Nanobody variants against ribosomal silencing factor RsfS

The nanobody covered a largely hydrophobic face of the β-sheet of RsfS, a ribosomal silencing factor from Actinomycetota, along with the helices and loops around it. All structures and outcomes here were computed rather than measured, with effects on binding estimated from modelled interfaces.

Target sequence: MKSQWIELALQAINDKLGEETSVVDVGDVIGITDHFVITCGRNTRQVRAIVEEIEDAIKKGTGPSPRRIEGLTDFKWVLMDYGDFVVHVFDLKEHEHYQLDKLWSDAPTEKIV

Starting nanobody: EVQLVESGGGLVQPGGSLRLSCAASGFKFLIYPMSWVRQAPGKGLEWVATIIDMLNIIDYVDSVKGRFTISRDNAKKSLYLQMNSLRAEDTAVYYCARSVGRDITNMYRGQGTLVTVSS

The two are predicted to dock like this:
């Protein structure tokens, strides 16, 4: 089952027009983190906006702060570690570089329209 | 406490091979991207390679493609760099790093291991 905080993160991503959004169920593989949320912004400014909106939406919903955030110096790839789930926010160039539109995983994946 | 300990460096002739290892502790190794970065004498840091196991991402700087192979063993919390066909320009201190891709400015890294390629 997805955490209620993931739904707030997905709404924040939608509000900031994030693209190529997926929720990957990794609980059976990792065991201590249940989901990855993966999304893309068109540029580093939008990546920053998405990251800030996710933090703000979860905080306003009385949810946790991230345990760690990495990638904040250039916003090309931001990792937000919430413990039970992890958010990855890529800019368009990094998304294309890593061919994330062709991502394959051993874990069940829900693509968000 | 995040700890990263590199080993396996040494002196090698051009065309030779070395395998670097990194023992990691103090964090959830499996979920984090891991990288190798290097610093040649008198130069800045250069990103070399990144691996993210769960996203099946493996990426290299162009100068090492086809010669270096990054890998990880999540059960042992270890990161590796197999370096083949070594060249003089590969001489550097090699650092194991927890970083997001090619962003080397705010990374956790170890003390490094020296690789010298000299005839």
């Amino acid at each position: 089952m997805k955490s209620q905080w993931i739904e707030l993160a997905l709404q924040a991503i939608n509000d900031k027009l994030g693209e190529e959004t997926s929720v990957v169920d990794v609980g059976d593989v990792i065991g201590i983190t249940d989901h990855f949320v993966i999304t893309c912004g068109r540029n580093t400014r939008q990546v920053r906006a998405i990251v800030e909106e996710i933090e703000d939406a979860i905080k306003k919903g009385t949810g946790p702060s991230p345990r760690r955030i990495e990638g904040l110096t250039d916003f090309k790839w931001v990792l937000m570690d919430y413990g039970d789930f992890v958010v990855h926010v890529f800019d368009l160039k990094e998304h294309e570089h890593y061919q994330l539109d062709k991502l394959w995983s051993d874990a069940p994946t829900e693509k968000i329209v | 406490e995040v700890q990263l300990v590199e080993s396996g460096g040494g002196l090698v002739q051009p065309g030779g091979s070395l395998r670097l290892s990194c023992a990691a502790s103090g964090f959830k190794f499996l979920i984090y991207p891991m990288s190798w970065v290097r610093q040649a004498p008198g130069k800045g840091l250069e990103w070399v390679a990144t691996i993210i196991d769960m996203l099946n991402i493996i990426d290299y700087v162009d100068s090492v493609k086809g010669r270096f192979t990054i890998s990880r063993d999540n059960a042992k919390k270890s990161l590796y760099l197999q370096m083949n066909s070594l060249r003089a320009e590969d001489t550097a201190v090699y650092y194991c790093a927890r970083s997001v891709g090619r962003d080397i400015t705010n990374m956790y890294r170890g003390q490094g291991t020296l690789v010298t390629v000299s005839s």

Residues were numbered sequentially along each chain, not by an antibody scheme. Each variant carried one or more swaps in the binder and was ranked against the baseline, the best design up to that point.

1. The swap p.Asp59Gln replaced a CDR2 aspartate that hydrogen-bonded to target His97 and lay against both that ring and target Tyr98. It was predicted to be very harmful, and the starting design stayed the baseline. No reliable complex emerged, so the reason was uncertain, but the site may have needed a short, negatively charged side chain.

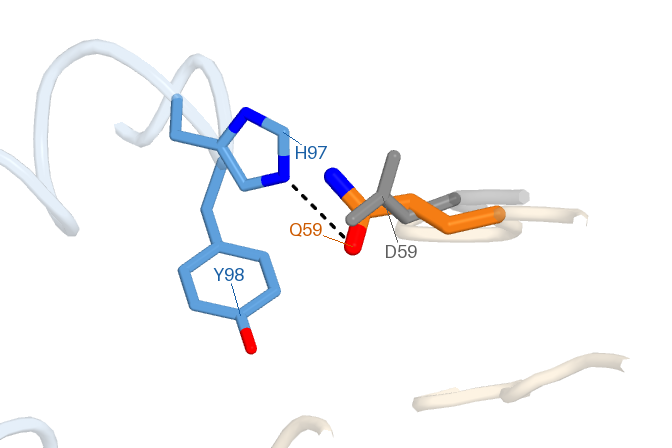
Close-up of p.Asp59Gln, with the old side chain in gray, the new one in orange, and target His97 and Tyr98 in blue. The close-ups each come from a single predicted structure, whose polar contacts are dashed; only those that persist from model to model count as bonds in the text.

2. In CDR1, p.Tyr32Ile removed a ring that rested on target Leu79 and Asp81 and hydrogen-bonded to the latter. This variant was expected to be a much weaker binder and was dropped. Its placement on RsfS was unresolved. Isoleucine probably could not replace either the ring's reach or its polar tip.

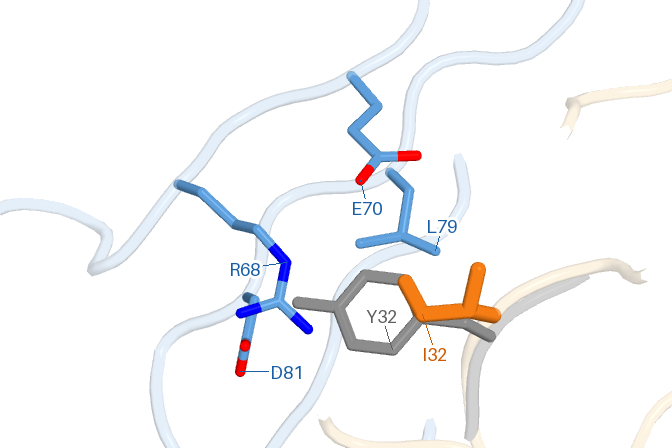
The swap p.Tyr32Ile beside target Arg68, Glu70, Leu79 and Asp81.

3. With p.Leu30Ala, a CDR1 leucine lying against target Ile30 was cut back to a methyl group. The swap was predicted to be helpful and entered the baseline. Alanine only grazed target Ile30, so the leucine's packing was apparently dispensable, though the contacts did not explain the gain.

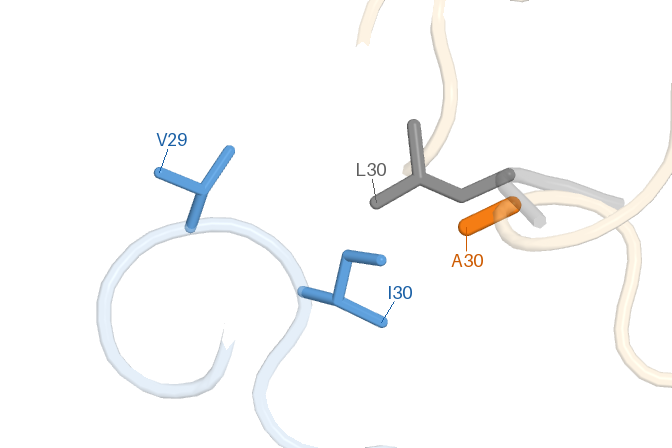
The swap p.Leu30Ala beside target Val29 and Ile30.

4. The pair p.Met54Val + p.Ile57Phe altered CDR2, where methionine touched target Val29, Ile30 and Phe36, and isoleucine touched target Trp77, Tyr98 and Leu100. A much weaker binder was expected, and neither swap was kept. Valine fell short of target Val29, phenylalanine missed target Leu100, and binder Arg102 lost its salt bridge to target Glu94. These losses probably outweighed contacts gained elsewhere, although neither swap could be blamed alone.

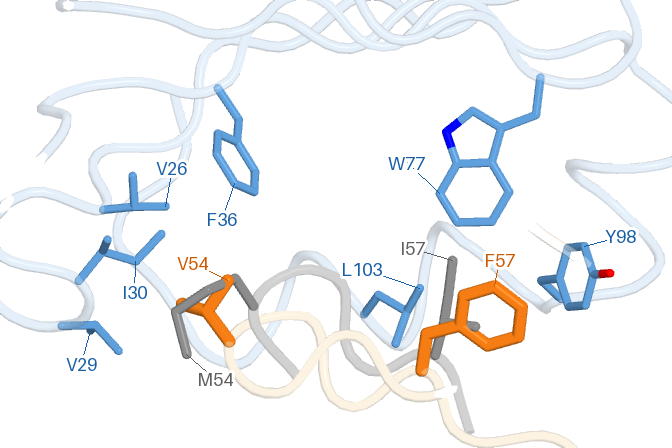
The pair p.Met54Val + p.Ile57Phe among target Val29, Ile30, Phe36, Trp77 and Tyr98.

5. In CDR3, p.Asp103Asn + p.Thr105Lys changed an aspartate close to the like charge of target Asp74 and a threonine that brushed target Thr73. Together they were predicted to be helpful, and both were carried forward. Asparagine hydrogen-bonded to target Thr73 and Asp74, and lysine leaned on that threonine, while binder Asn106 lost its hydrogen bond there. Trading charge repulsion for hydrogen bonds was a plausible explanation, but the swaps were not tested separately.

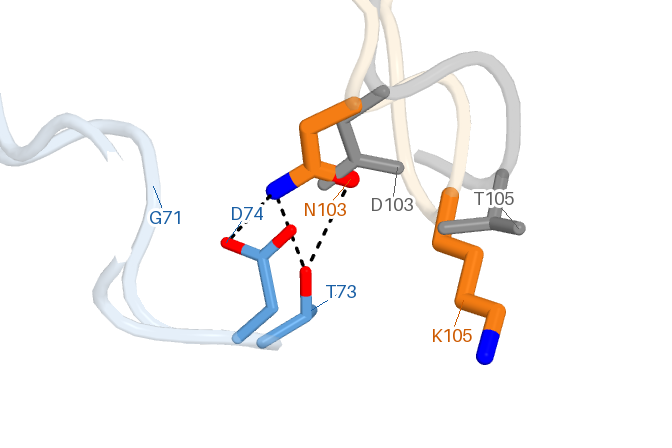
The pair p.Asp103Asn + p.Thr105Lys near target Gly71, Thr73 and Asp74.

6. The variant p.Lys28Met + p.Ile57Tyr replaced a CDR1 lysine lying on target Ile32, near the positive target Arg67, and the CDR2 isoleucine on target Trp77, Tyr98 and Leu100. It was expected to be a far weaker binder and was set aside. No dependable contacts could be read. As in variant 4, a ring at binder position 57 may have fitted poorly, but each case involved a second swap.

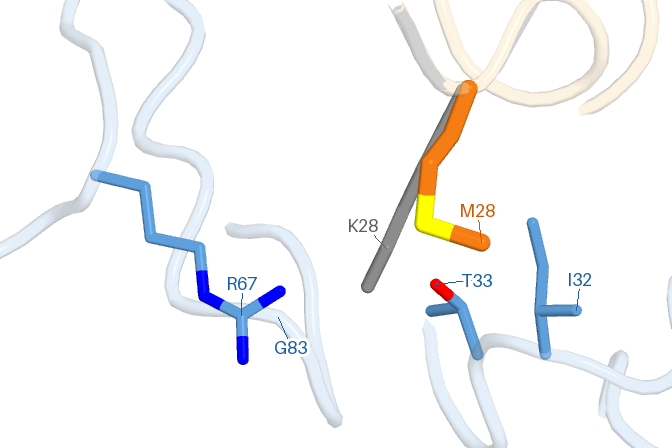
The swap p.Lys28Met, laid onto the earlier design's pose, with target Ile32, Thr33, Arg67 and Gly83.

7. In p.Ile31His + p.Val100Phe, the outgoing CDR1 isoleucine touched target Ile30, Thr33, Phe36 and Val86, and the CDR3 valine touched target Glu70 and Trp77. The combination was predicted to be very harmful, leaving the baseline unchanged. The nanobody could not be placed with confidence. A polar ring in a greasy patch, or extra bulk against the target tryptophan, could have been responsible.

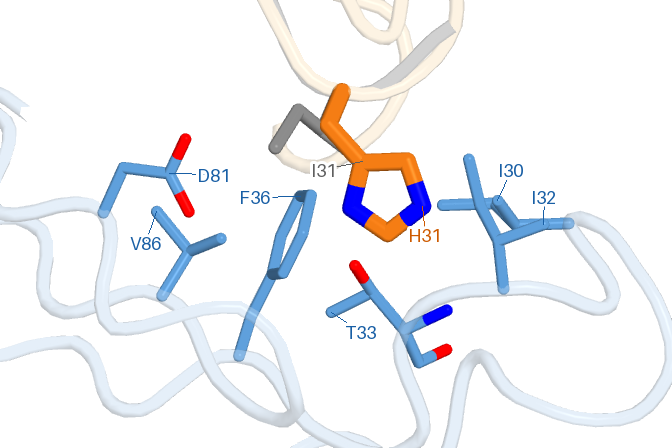
The swap p.Ile31His, overlaid on the earlier pose, with target Ile30, Thr33, Phe36 and Val86.

8. The pair p.Ile31Tyr + p.Arg102Thr changed the same isoleucine and a CDR3 arginine that formed a salt bridge with target Glu94 and rested on target His97. Expected to be a much weaker binder, the variant was discarded. Its bound arrangement remained uncertain. Threonine could not supply the arginine's charge, and tyrosine may have been too large for the isoleucine's place.

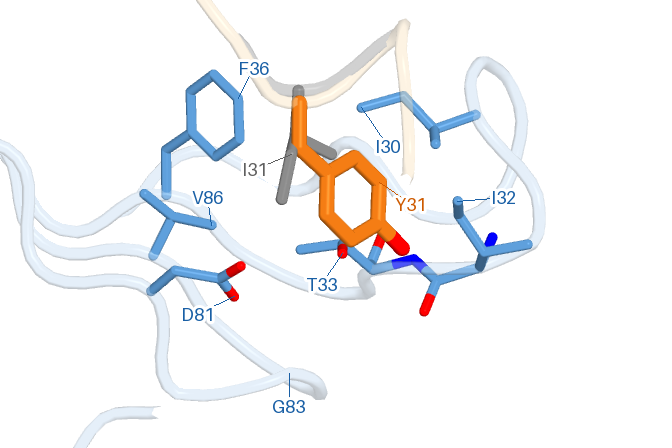
The swap p.Ile31Tyr, overlaid on the earlier pose, with target Ile30, Thr33, Phe36 and Val86.

9. With p.Ile52Tyr + p.Lys105Thr, a CDR2 isoleucine touching target Trp77 became aromatic, and the lysine on target Thr73 reverted to threonine. The result was expected to be a stronger binder and became the baseline. Tyrosine nestled against target Phe36, Trp77 and His88 and hydrogen-bonded to the histidine. Threonine hardly reached target Thr73, and binder Ile31 lost touch with target Thr33 and Phe36. Filling the aromatic cluster seemed the likelier source of the gain, though the pairing left this unproven.

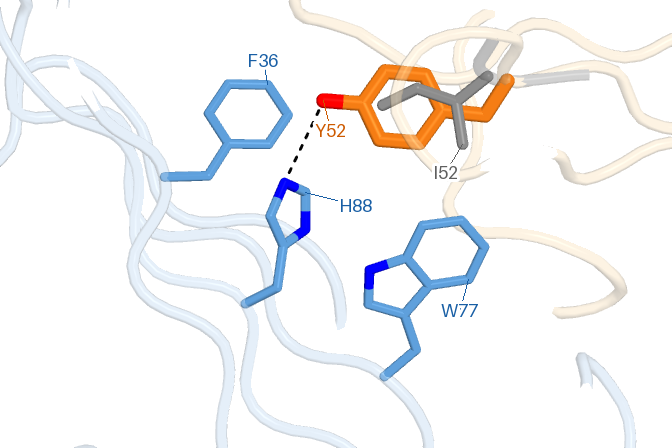
The swap p.Ile52Tyr among target Phe36, Trp77 and His88.

10. Two histidines entered CDR3 in p.Val100His + p.Asn103His, replacing the valine on target Glu70 and Trp77 and the asparagine bonded to target Thr73 and Asp74. This was predicted to be harmful and was not kept. Binder His100 retained the valine's partners, whereas binder His103 touched target Lys76 and hydrogen-bonded to target Glu94. New bonds here and elsewhere apparently did not make up for the lost loop contacts and reduced CDR1 packing.

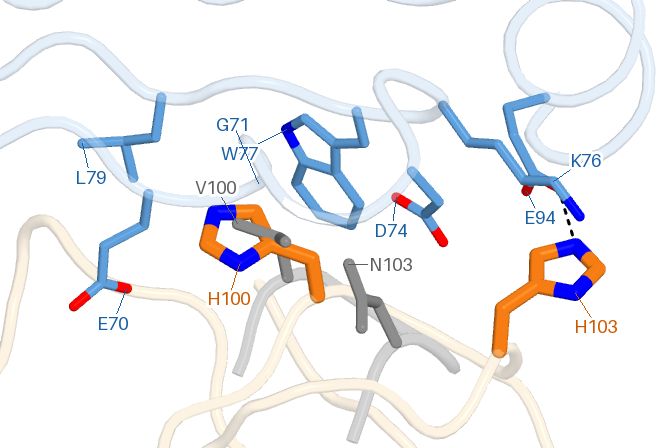
The pair p.Val100His + p.Asn103His with target Glu70, Asp74, Lys76, Trp77 and Glu94.

11. The variant p.Arg98His + p.Val100Lys changed that valine again, along with a CDR3 arginine that formed a salt bridge with target Glu70 while lying near target Arg68. A far weaker binder was expected, so the baseline stood. No trustworthy complex was obtained. Histidine, short and mostly neutral, was unlikely to preserve the salt bridge, and the added lysine apparently did not compensate.

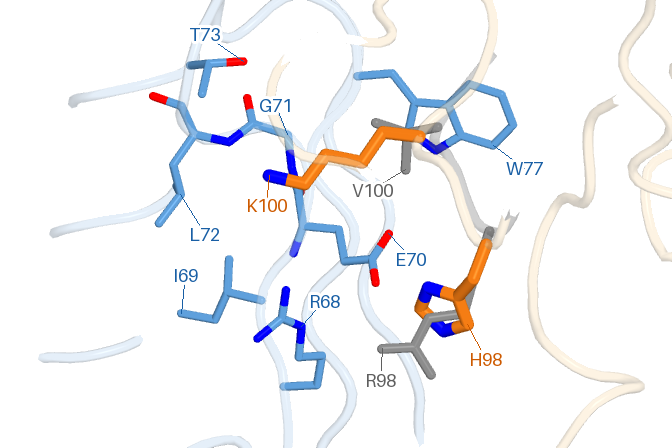
The pair p.Arg98His + p.Val100Lys, overlaid on the earlier pose, with target Arg68, Glu70, Thr73 and Trp77.

12. In p.Asp59Asn + p.Arg102Lys, both outgoing residues touched target His97, with the aspartate also on target Tyr98 and the arginine paired with target Glu94. The swaps were predicted to be very harmful and were dropped. The model gave no clear placement. Even these conservative changes may have removed something essential, either the aspartate's charge, as variant 1 suggested, or the arginine's broad guanidinium group.

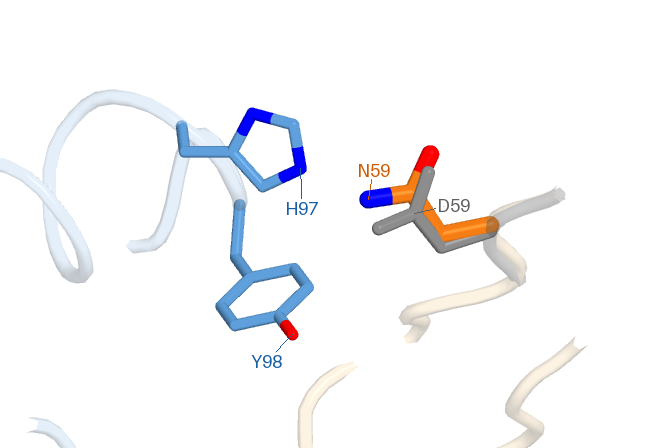
The swap p.Asp59Asn, overlaid on the earlier pose, with target His97 and Tyr98.

13. The swap p.Tyr32Trp enlarged the CDR1 ring that now touched target Arg68, Leu79 and Asp81 and hydrogen-bonded to the aspartate. The variant was expected to be a weaker binder and was not adopted. Tryptophan lay against target Arg68, Glu70 and Leu79 but lost target Asp81. Taken with the larger setback from isoleucine, this suggested that both the ring and its hydroxyl mattered.

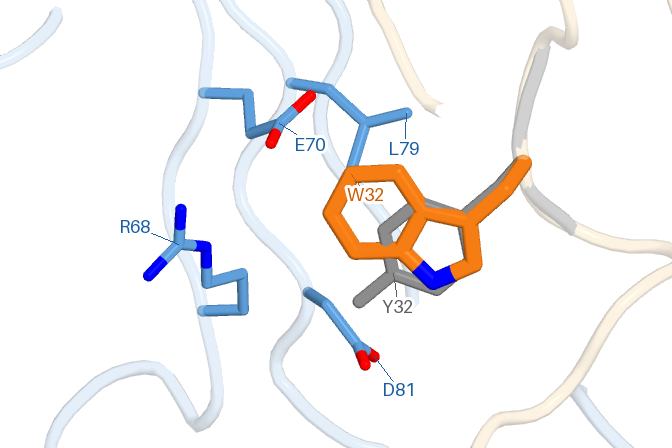
The swap p.Tyr32Trp beside target Arg68, Glu70, Leu79 and Asp81.

14. The pair p.Leu55Ile + p.Val100Trp replaced a CDR2 leucine seated among target Phe36, His88, Phe90 and Leu103, and the valine on target Glu70 and Trp77. It was predicted to be very harmful, and the baseline was retained. Isoleucine kept only target Phe36, while tryptophan added target Leu79. The nanobody shifted, and its Tyr32 lost target Arg68 and Asp81. Either the altered branching or the added bulk could have displaced it.

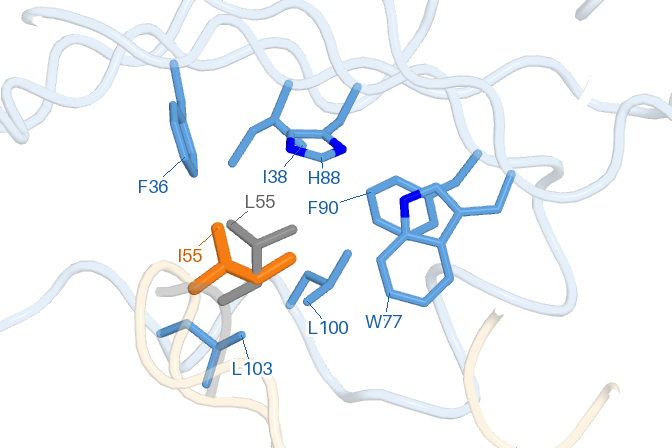
The swap p.Leu55Ile among target Phe36, His88, Phe90 and Leu103.

15. With p.Gly101Ser, a CDR3 glycine that skimmed target Trp77 and Tyr98 gained a side chain. Predicted to be harmful, the swap was left out. Serine hydrogen-bonded to target Asp74, but binder Asn103 lost its hold on target Thr73 and Asp74. The new bond seemingly came at the expense of a better arrangement.

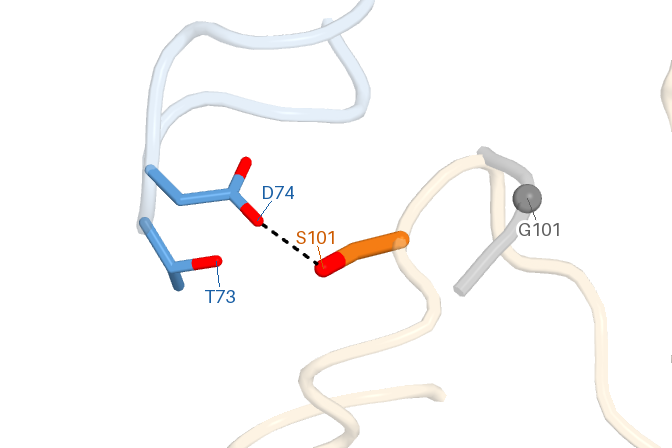
The swap p.Gly101Ser, with the old binder laid onto the new pose, near target Thr73 and Asp74.

16. Aromatic rings in p.Ile31Phe + p.Arg102Tyr replaced the isoleucine on target Ile30 and Val86 and the arginine at target Glu94 and His97. This variant was expected to be a much weaker binder and went no further. Phenylalanine touched target Asp34, Phe36 and Val86, and tyrosine hydrogen-bonded to target His97. The salt bridge was gone, however, and binder Lys28, Tyr32 and Met54 all lost packing, so missing charge and crowding may both have contributed.

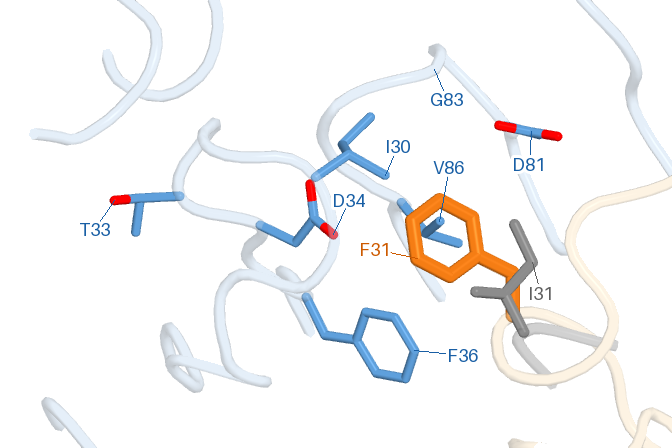
The swap p.Ile31Phe among target Ile30, Asp34, Phe36 and Val86.

17. The swap p.Tyr52Asn put a small amide in place of the CDR2 ring that touched target Phe36 and Trp77 and hydrogen-bonded to target His88. It was predicted to be very harmful, so tyrosine stayed. Asparagine made only glancing contact with target Trp77 and His88, and binder Leu55 lost target Leu103. Polarity alone was apparently insufficient without a ring to span the gap.

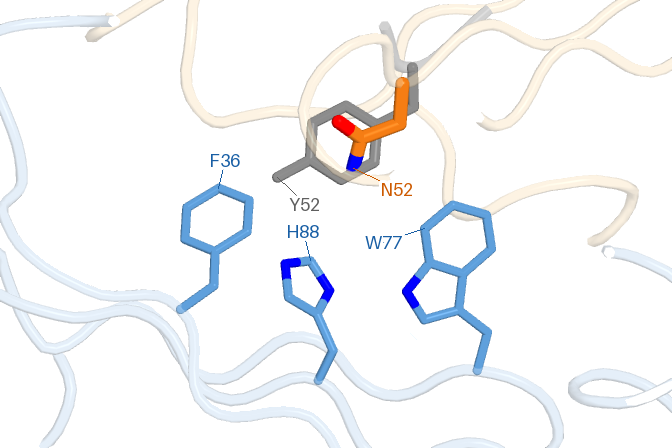
The swap p.Tyr52Asn among target Phe36, Trp77 and His88.

18. In p.Ile31Glu + p.Arg98Tyr, the outgoing isoleucine touched target Ile30 and Val86, and the arginine paired with target Glu70. A far weaker binder was expected, and neither swap was kept. The complex could not be modelled reliably. Burying an acid among hydrophobic residues and removing a salt bridge were both plausible costs.

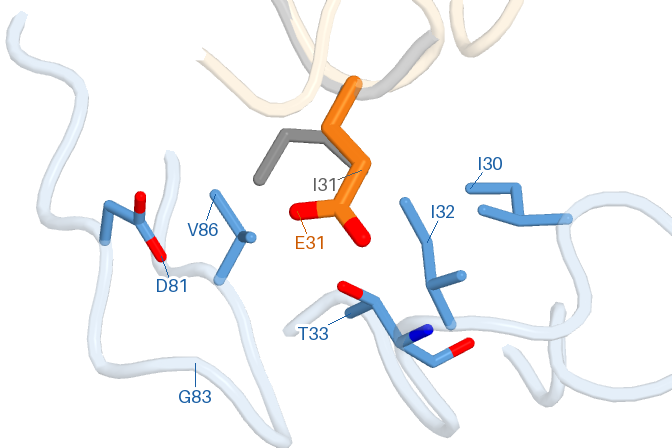
The swap p.Ile31Glu, overlaid on the earlier pose, with target Ile30, Ile32, Asp81 and Val86.

The best design overall was variant 9, which differed from the start by p.Leu30Ala + p.Ile52Tyr + p.Asp103Asn. It was expected to be a much stronger binder than the starting nanobody, and its interface was modelled with confidence.

Final nanobody: EVQLVESGGGLVQPGGSLRLSCAASGFKFAIYPMSWVRQAPGKGLEWVATIYDMLNIIDYVDSVKGRFTISRDNAKKSLYLQMNSLRAEDTAVYYCARSVGRNITNMYRGQGTLVTVSS

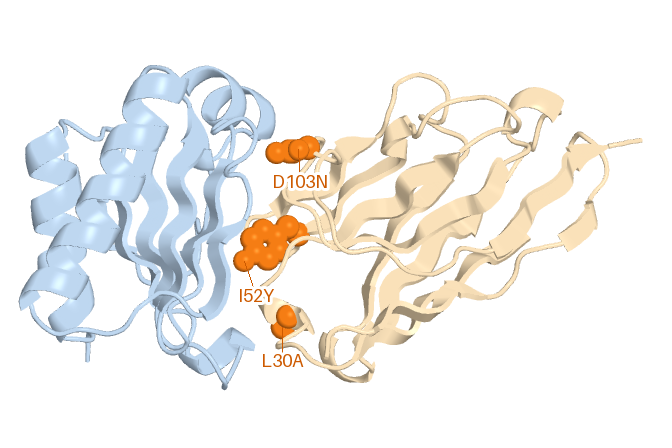
The whole final complex, with the target in pale blue, the binder in pale orange, and side chains that differ from the start as orange spheres.

On the RsfS sheet, the predictions favored tyrosines that both packed and hydrogen-bonded: binder Tyr52 at target Phe36, Trp77 and His88, and binder Tyr32 at target Leu79 and Asp81. Around them, the preferred design kept nonaromatic hydrophobic side chains at binder Ile31, Pro33, Met54, Leu55, Ile57 and Val100, although the proline was never varied and the others changed only in pairs. Alanine was favored over leucine at binder position 30.

At the polar rim, the predictions favored binder Asp59 beside target His97 and, on the evidence of paired swaps, binder Arg98 and Arg102 opposite target Glu70 and Glu94, with a neutral binder Asn103 at target Thr73 and Asp74. They argued against replacing either tyrosine, neutralizing binder Asp59 or putting serine at binder position 101. Less directly, they disfavored removing the salt bridges and placing rings or charges at binder positions 31 and 100.